Researcher: A tryptophan on a helix stands out in this site on the Leptospira SRPBCC domain-containing protein.

The target sequence is: METIRFSILIDADVKTVWHKMLEDSSYRIWAKEFHEGSYFEGSWEKESEIRFLAQDENDKPQGMYAKIRENIPYQFISIEHIGLISGGVIDTESEEVKNGPPLLKTIRFKKNPMEKQS

The starting minibinder, 80 residues long, is: DDELVIRIIRDAFAVARRRAELRDGRRSPEERARLERLVRAAEERLEEVLRELAERGGPAHLLTLEAAAPNGRFRYTPLQ

Backbone model:
């Protein structure tokens, strides 16, 4: 299992960062970095299914089919990728899924008074 | 300010995404060079936005993004 980690120090209220990350309207704004017209369908609650989507060149949904493995509000969220979506069709079994996106992504918030400027 | 926070989220995920893409060992030298430039660009944007936010003060929080893949390959989609 290969793992990458990225950490930044944010001088902002954690509740605000959390909500802007997960809310539909703000998600659609920041997720444009990955694809124009990125959105999600589903729920962020623990054990819910969620789909991270955009439109392909034929106006069909493409993206990631996932499950929320953990959600501790304002602290931690864990997302397991279980399939791909291509042309509006969910694929959980192909070789592309086996070689595809990370199995697990985590987002963690911690207070860190000693690293305000790093 | 909500707008600045949204920009930081965008640029944080951009850095995380591009660094993950660079970890894929199946890249040609030209693809790696392109990705390295994208990583640098994303890091520069993030530093600027973090500087703007830091000028406002307040308690700081550590945001950590972590991704785990058995094959080391990372794809385009949000939260990859």
């Amino acid at each position: 299992m290969e793992t990458i980690r990225f950490s930044i120090l944010i001088d902002a209220d954690v509740k605000t960062v959390w909500h802007k990350m997960l809310e539909d309207s703000s998600y659609r704004i920041w997720a444009k970095e990955f694809h124009e017209g990125s959105y999600f369908e589903g729920s962020w609650e623990k054990e819910s299914e969620i789909r991270f989507l955009a439109q392909d060149e034929n106006d069909k949904p493409q993206g990631m089919y996932a499950k929320i493995r953990e959600n501790i509000p304002y602290q931690f969220i864990s997302i397991e990728h279980i399939g791909l979506i291509s042309g509006g069709v969910i694929d959980t079994e192909s070789e592309e899924v086996k070689n595809g996106p990370p199995l697990l992504k985590t987002i963690r918030f911690k207070k860190n008074p000693m690293e305000k400027q790093s | 300010d909500d707008e600045l926070v949204i920009r930081i989220i965008r640029d944080a995920f951009a850095v995380a995404r591009r660094r993950a893409e660079l970890r894929d060992g199946r890249r040609s030298p030209e693809e790696r060079a392109r990705l390295e430039r994208l990583v640098r660009a994303a890091e520069e944007r993030l530093e600027e936005v973090l500087r703007e936010l830091a000028e406002r003060g307040g308690p700081a929080h550590l945001l950590t993004l972590e991704a785990a893949a058995p094959n080391g390959r990372f794809r385009y989609t949000p939260l990859q």

How do they meet?

Modeller: The binder's first helix covers that tryptophan, Trp30, while its strand pairs between two target strands. All structures and binding effects here are computed, not measured. Each mutant is compared with the baseline, the best design so far.

Researcher: What does I6E+F74L+R75N do?

Modeller: It is predicted to diminish binding greatly. On the first helix, Glu6 makes a salt bridge with target Lys20 but gives up isoleucine's packing on Trp30. In the tail loop, Leu74 only grazes target Ile4, and Asn75 stays peripheral. Lost hydrophobic contact may be responsible.

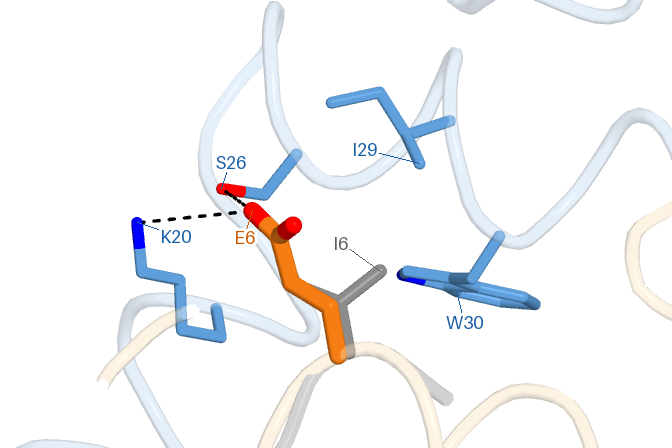
I6E, with the old side chain gray, the new orange, and target Lys20, Ser26, Ile29 and Trp30 blue. These views use one predicted model apiece and draw its polar contacts as dashes; some don't hold up in repeat predictions, and the text doesn't count them.

Researcher: And L62I, in the strand?

Modeller: Predicted binding is about level. Packing on target Ser7 goes, but the backbone hydrogen bond to Lys110 remains.

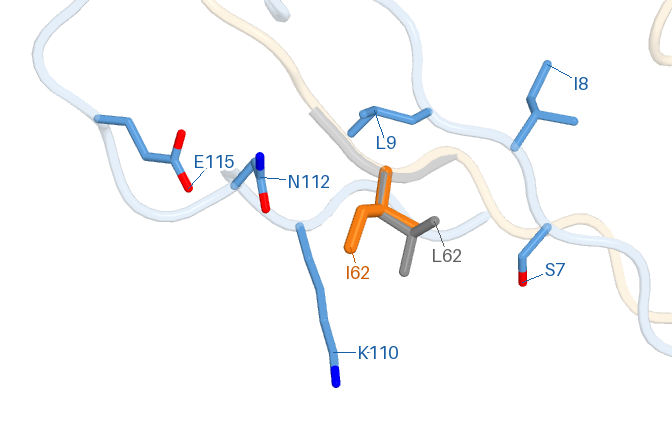
L62I beside target Ser7, Leu9 and Lys110.

Researcher: What about G57Y+E66Q+L79F?

Modeller: A predicted loss, with a shifted pose. Neutral Gln66 forfeits the strand's salt bridge to target Arg5. In the loops, Tyr57 finds no lasting partner, while Phe79 touches more hydrophobic target residues, including Met21 and Tyr27, apparently without compensating.

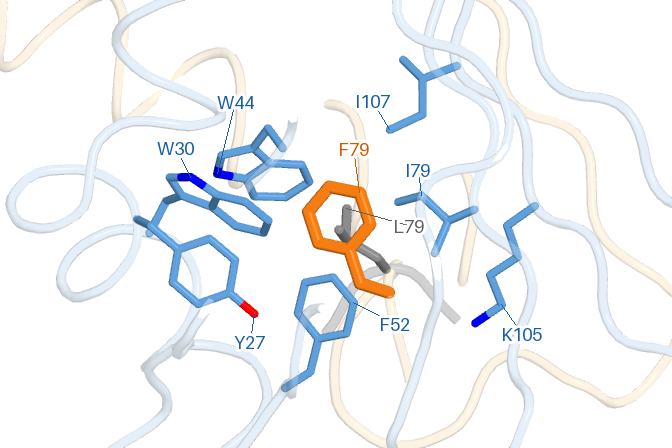
L79F among target Tyr27, Trp30, Trp44 and Phe52.

Researcher: How does I9Y+L63R+A68W fare?

Modeller: The predicted loss is large, and the binder cannot be placed reliably. Its Ile9 and Leu63 normally share target Met21, while Ala68 meets target Met1. Added bulk or buried charge could disrupt that fit.

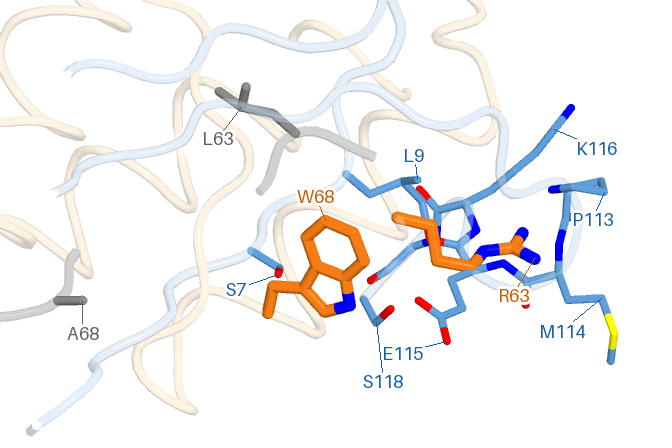
L63R+A68W, overlaid on the baseline pose, with target Ser7, Leu9 and Pro113 through Ser118.

Researcher: And R75K, in the tail?

Modeller: Essentially no predicted change. Arginine only brushes target Leu84 and Glu96, and lysine keeps the charge without settling against anything.

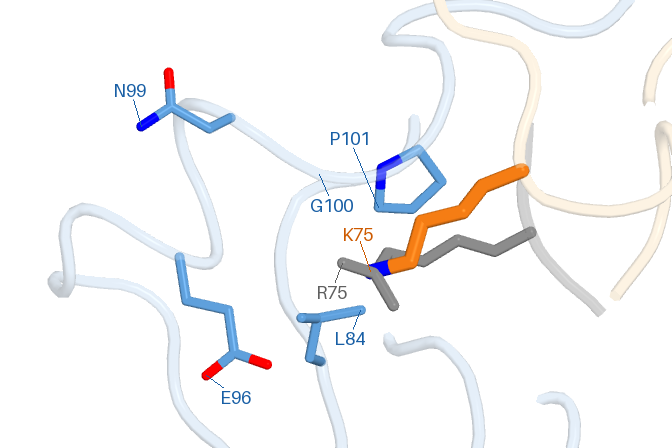
R75K near target Leu84 and Glu96.

Researcher: What comes of A12S+R73Q+Q80R?

Modeller: This mutant is predicted to diminish binding sharply. Helix residue Ser12 meets target Ile8, Gln73 has no stable partner, and the terminal Arg80 trades a hydrogen bond to target Lys105 for packing on His35. The pose shifts, costing helix contacts with target Phe6 and Glu2.

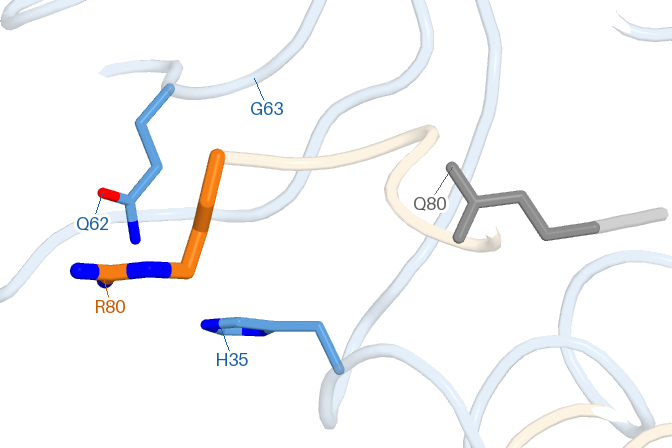
Q80R near target His35, Gln62 and Gly63, with the old binder overlaid on the new pose.

Researcher: And R19D+L63V+P78Y?

Modeller: A large predicted loss, with no dependable pose. In the baseline, Arg19 rests on target Phe6, Leu63 on target Ile10, Met21 and Phe109, and Pro78 on target Tyr27. Valine may underfill leucine's pocket, though the swaps cannot be separated.

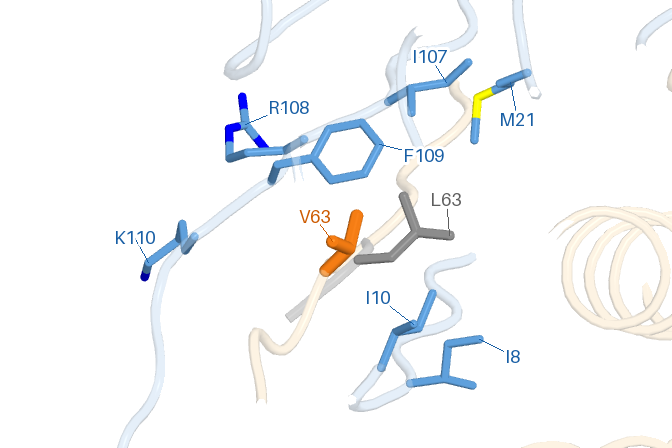
L63V, overlaid on the baseline pose, among target Ile8, Ile10, Met21 and Phe109.

Researcher: What does R19F+A68Y+A69H give?

Modeller: It is predicted to diminish binding. Tyr68 and His69 preserve the strand pairing, but Phe19 makes less contact with target Phe6 than arginine does, and binder Leu63 loses target Met21.

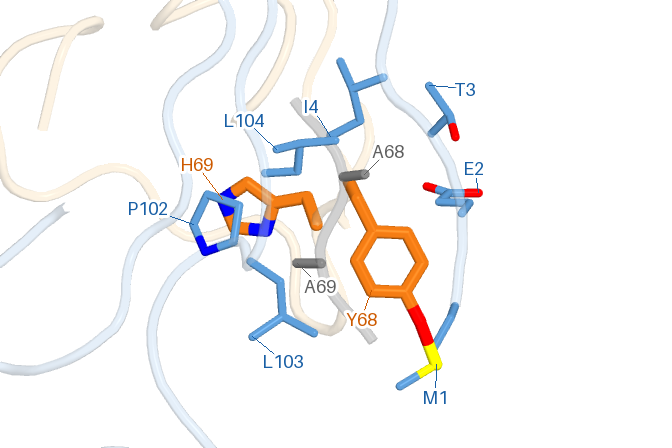
A68Y+A69H alongside target Met1, Glu2, Ile4 and Leu104.

Researcher: How about L62I+A67F+L79P?

Modeller: A predicted gain, making this the baseline. Phe67 keeps the strand's backbone bond to target Ile4 and adds packing on Pro102, Leu103 and Leu104. Ile62 stays paired, while Pro79 abandons leucine's contacts around target Trp30. Since L62I alone is neutral, the other swaps probably matter more.

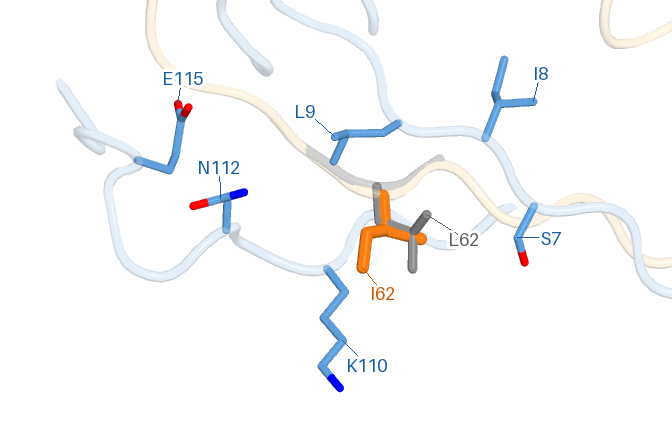
L62I with target Ser7, Leu9 and Lys110.

Researcher: And R10D, on the first helix?

Modeller: That swap is predicted to diminish binding severely, leaving no trustworthy pose. Arg10 lies against target Trp30 and Glu33. Aspartate is probably too short to cover the ring and may repel the glutamate.

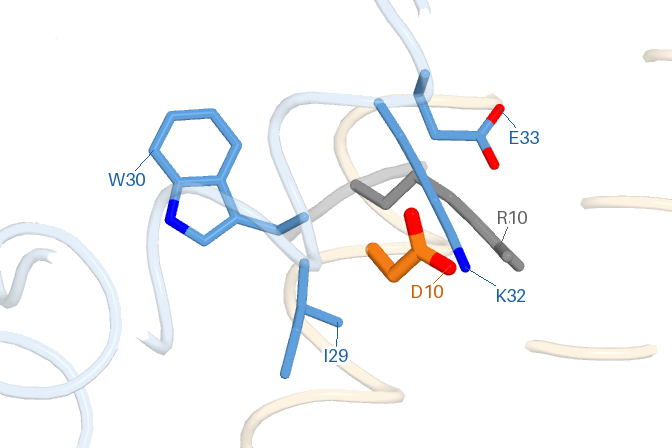
R10D beside target Trp30 and Glu33.

Researcher: What about F74Y?

Modeller: Predicted binding hardly moves. In this baseline, tail residue Phe74 touches a target patch including Met64, Leu84 and Leu103. Tyrosine meets target Met1 instead, suggesting an adaptable tail.

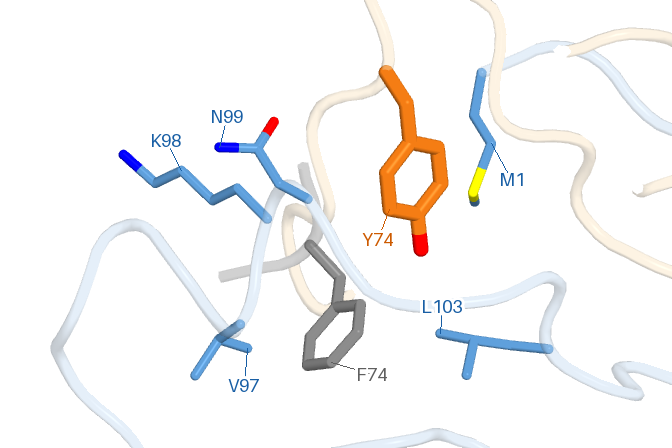
F74Y near target Met1 and Leu103, with the old binder overlaid on the new pose.

Researcher: And A14N, on the first helix?

Modeller: The result is a predicted loss. Contact moves from target Glu33 to Phe34, and the pose shifts. Asparagine suits helices less well than alanine, which may contribute.

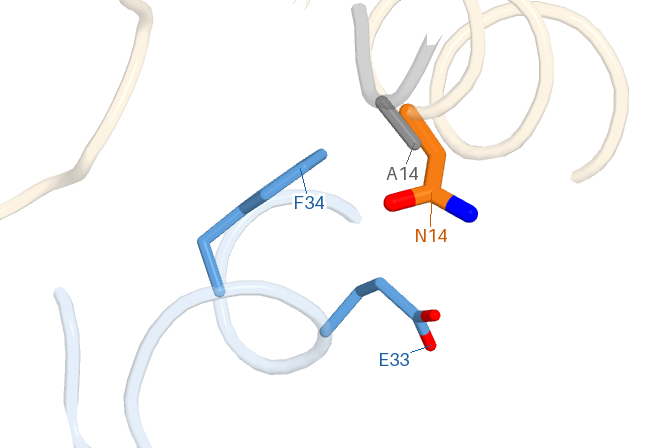
A14N beside target Glu33 and Phe34.

Researcher: What does P78R do?

Modeller: It is predicted to boost binding and is carried forward. Pro78 has no persistent partner in this baseline, whereas arginine forms a salt bridge with target Glu96 and hydrogen bonds to Ser86 and the Ile85 backbone. Its reach and charge plausibly anchor the tail.

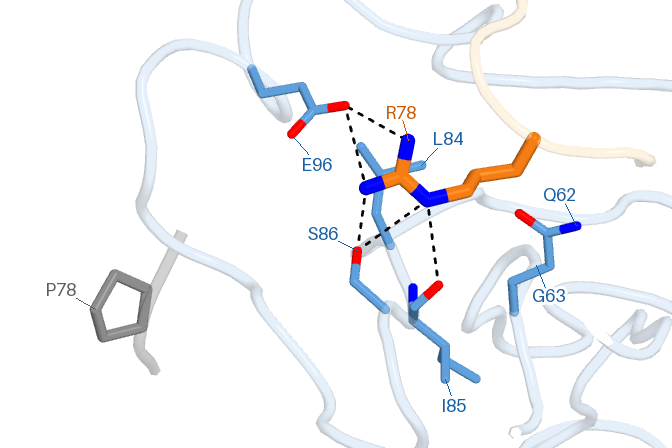
P78R near target Ile85, Ser86 and Glu96, with the old binder overlaid on the new pose.

Researcher: How does V15I+R17Q+H61M fare?

Modeller: It brings a predicted gain and becomes the baseline. On the helix, Ile15 and Gln17 retain target Phe6 and Phe34, respectively. On the strand, Met61 drops histidine's hydrogen bond to target Ala12 but adds packing on Ile10, Val17 and Phe109. A flexible, nonpolar side chain seems suited there, although no mutant isolates it.

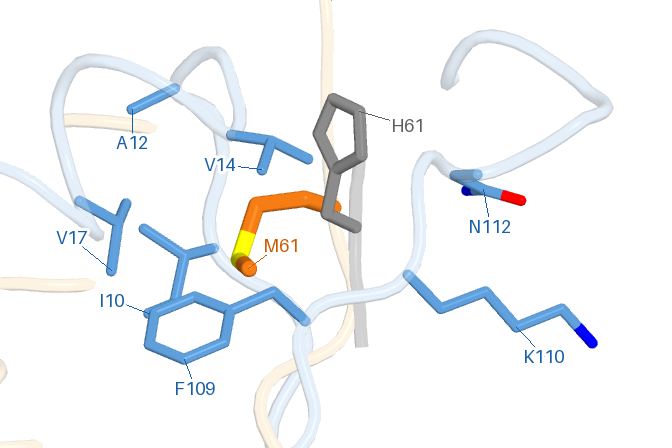
H61M among target Ile10, Val14, Val17 and Phe109.

Researcher: And A14V?

Modeller: Binding is predicted to stay similar. Valine keeps target Glu33 and adds Phe34, while binder Arg78 loses hydrogen bonds. This position seems to accept small nonpolar residues more readily than asparagine.

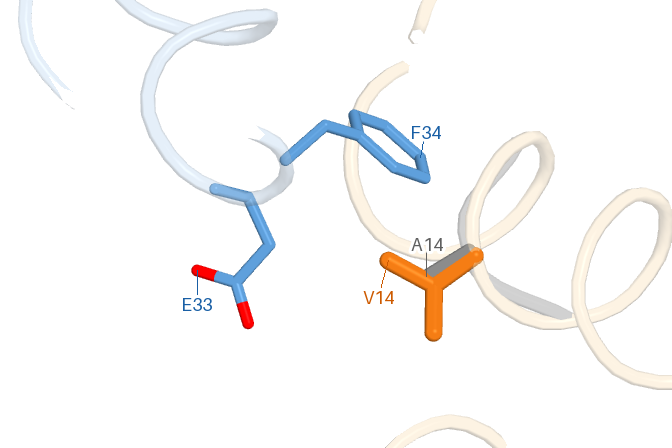
A14V next to target Glu33 and Phe34.

Researcher: What about V49A, on the second helix?

Modeller: The prediction is neutral, consistent with neither side chain steadily touching the target.

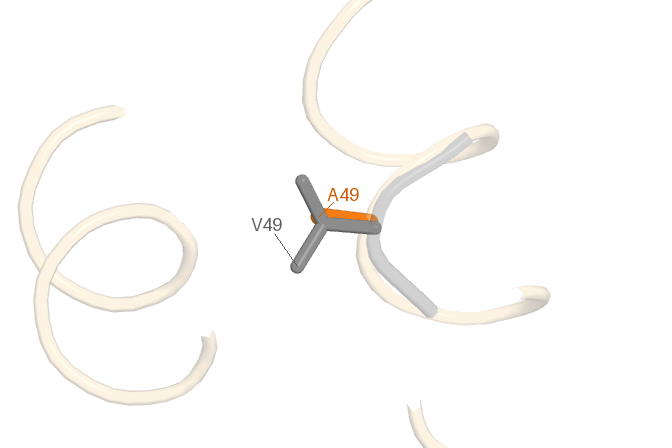
V49A, with no target residue near enough to draw.

Researcher: And L63F+A68D+A69E, all in the strand?

Modeller: Together they are predicted to diminish binding. Phe63 keeps leucine's contacts and adds packing on target Ile8 and Val17. However, Asp68 moves its backbone bond from target Leu104 to Leu103, and Glu69 approaches target Glu2. Altered pairing and charge repulsion may outweigh the packing.

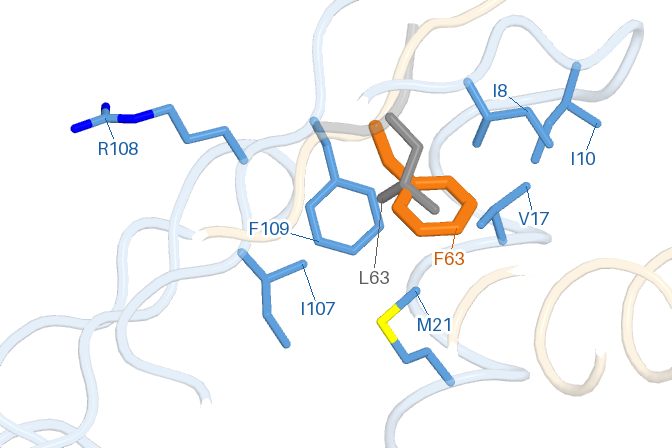
L63F among target Ile8, Ile10, Val17, Met21 and Phe109.

Researcher: What does A16I give?

Modeller: Little predicted difference. Isoleucine presses on target Ile4, Arg5 and Phe6, which alanine scarcely reaches, but Ile9 and Ala20 on the same binder helix lose contacts, perhaps cancelling the benefit.

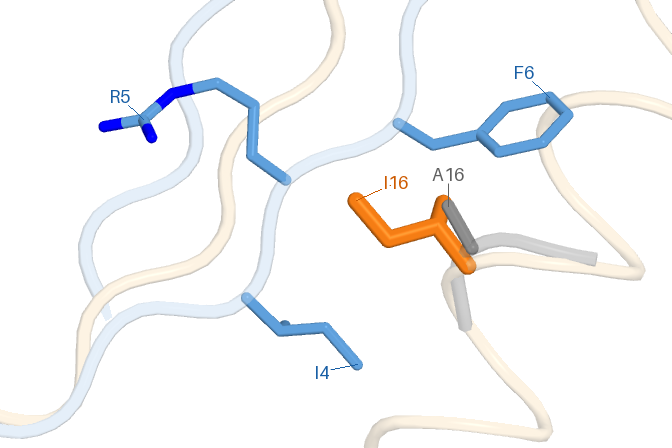
A16I against target Ile4, Arg5 and Phe6.

Researcher: How about G58Y+M61A+R73T?

Modeller: That is a predicted loss. Ala61 stays paired but gives up packing on target Ile10, Val17 and Phe109, again suggesting that methionine helps. In the loops, Thr73 loses arginine's hydrogen bond to target Asn99, and Tyr58 merely skims the surface.

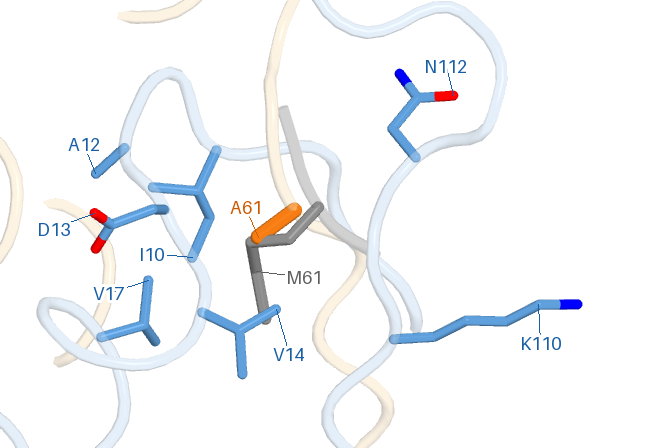
M61A near target Ile10, Val14 and Val17.

Researcher: Which design is best overall?

Modeller: The one carrying V15I+R17Q+H61M+L62I+A67F+P78R+L79P, a large predicted gain over the start, with a confidently modelled interface.

Its sequence is: DDELVIRIIRDAFAIAQRRAELRDGRRSPEERARLERLVRAAEERLEEVLRELAERGGPAMILTLEFAAPNGRFRYTRPQ

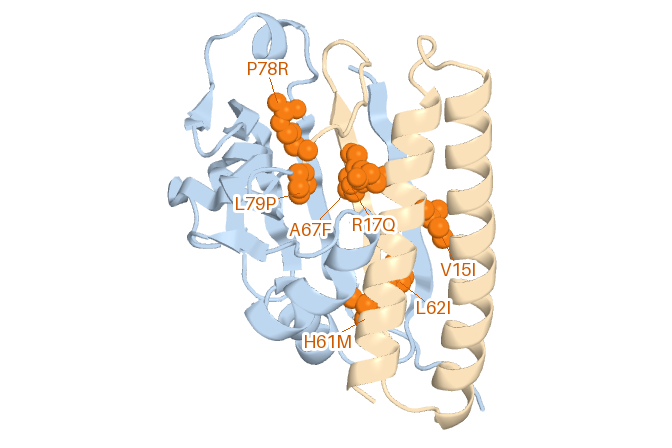
The final complex, with the target pale blue, the binder pale orange and changed side chains as orange spheres.

Researcher: So what does this target want from a binder?

Modeller: The predictions favor a strand, binder positions 61 to 69, paired along both edges. It carries hydrophobic Met61 and Leu63 against target Ile10 and Phe109, acidic Glu66 beside target Arg5, and aromatic Phe67, though that evidence comes from combined swaps. On the first helix, they favor hydrophobic Ile6, Ile9 and Phe13 with long, positive Arg10 around target Trp30, and a small nonpolar residue at binder position 14. In the tail, they favor Arg78 reaching target Glu96.

They disfavor aspartate at binder position 10 and asparagine at 14. Less certainly, they argue against acidic residues at 6 and 69, charge at 63, and shrinking the side chains at 61 or 63.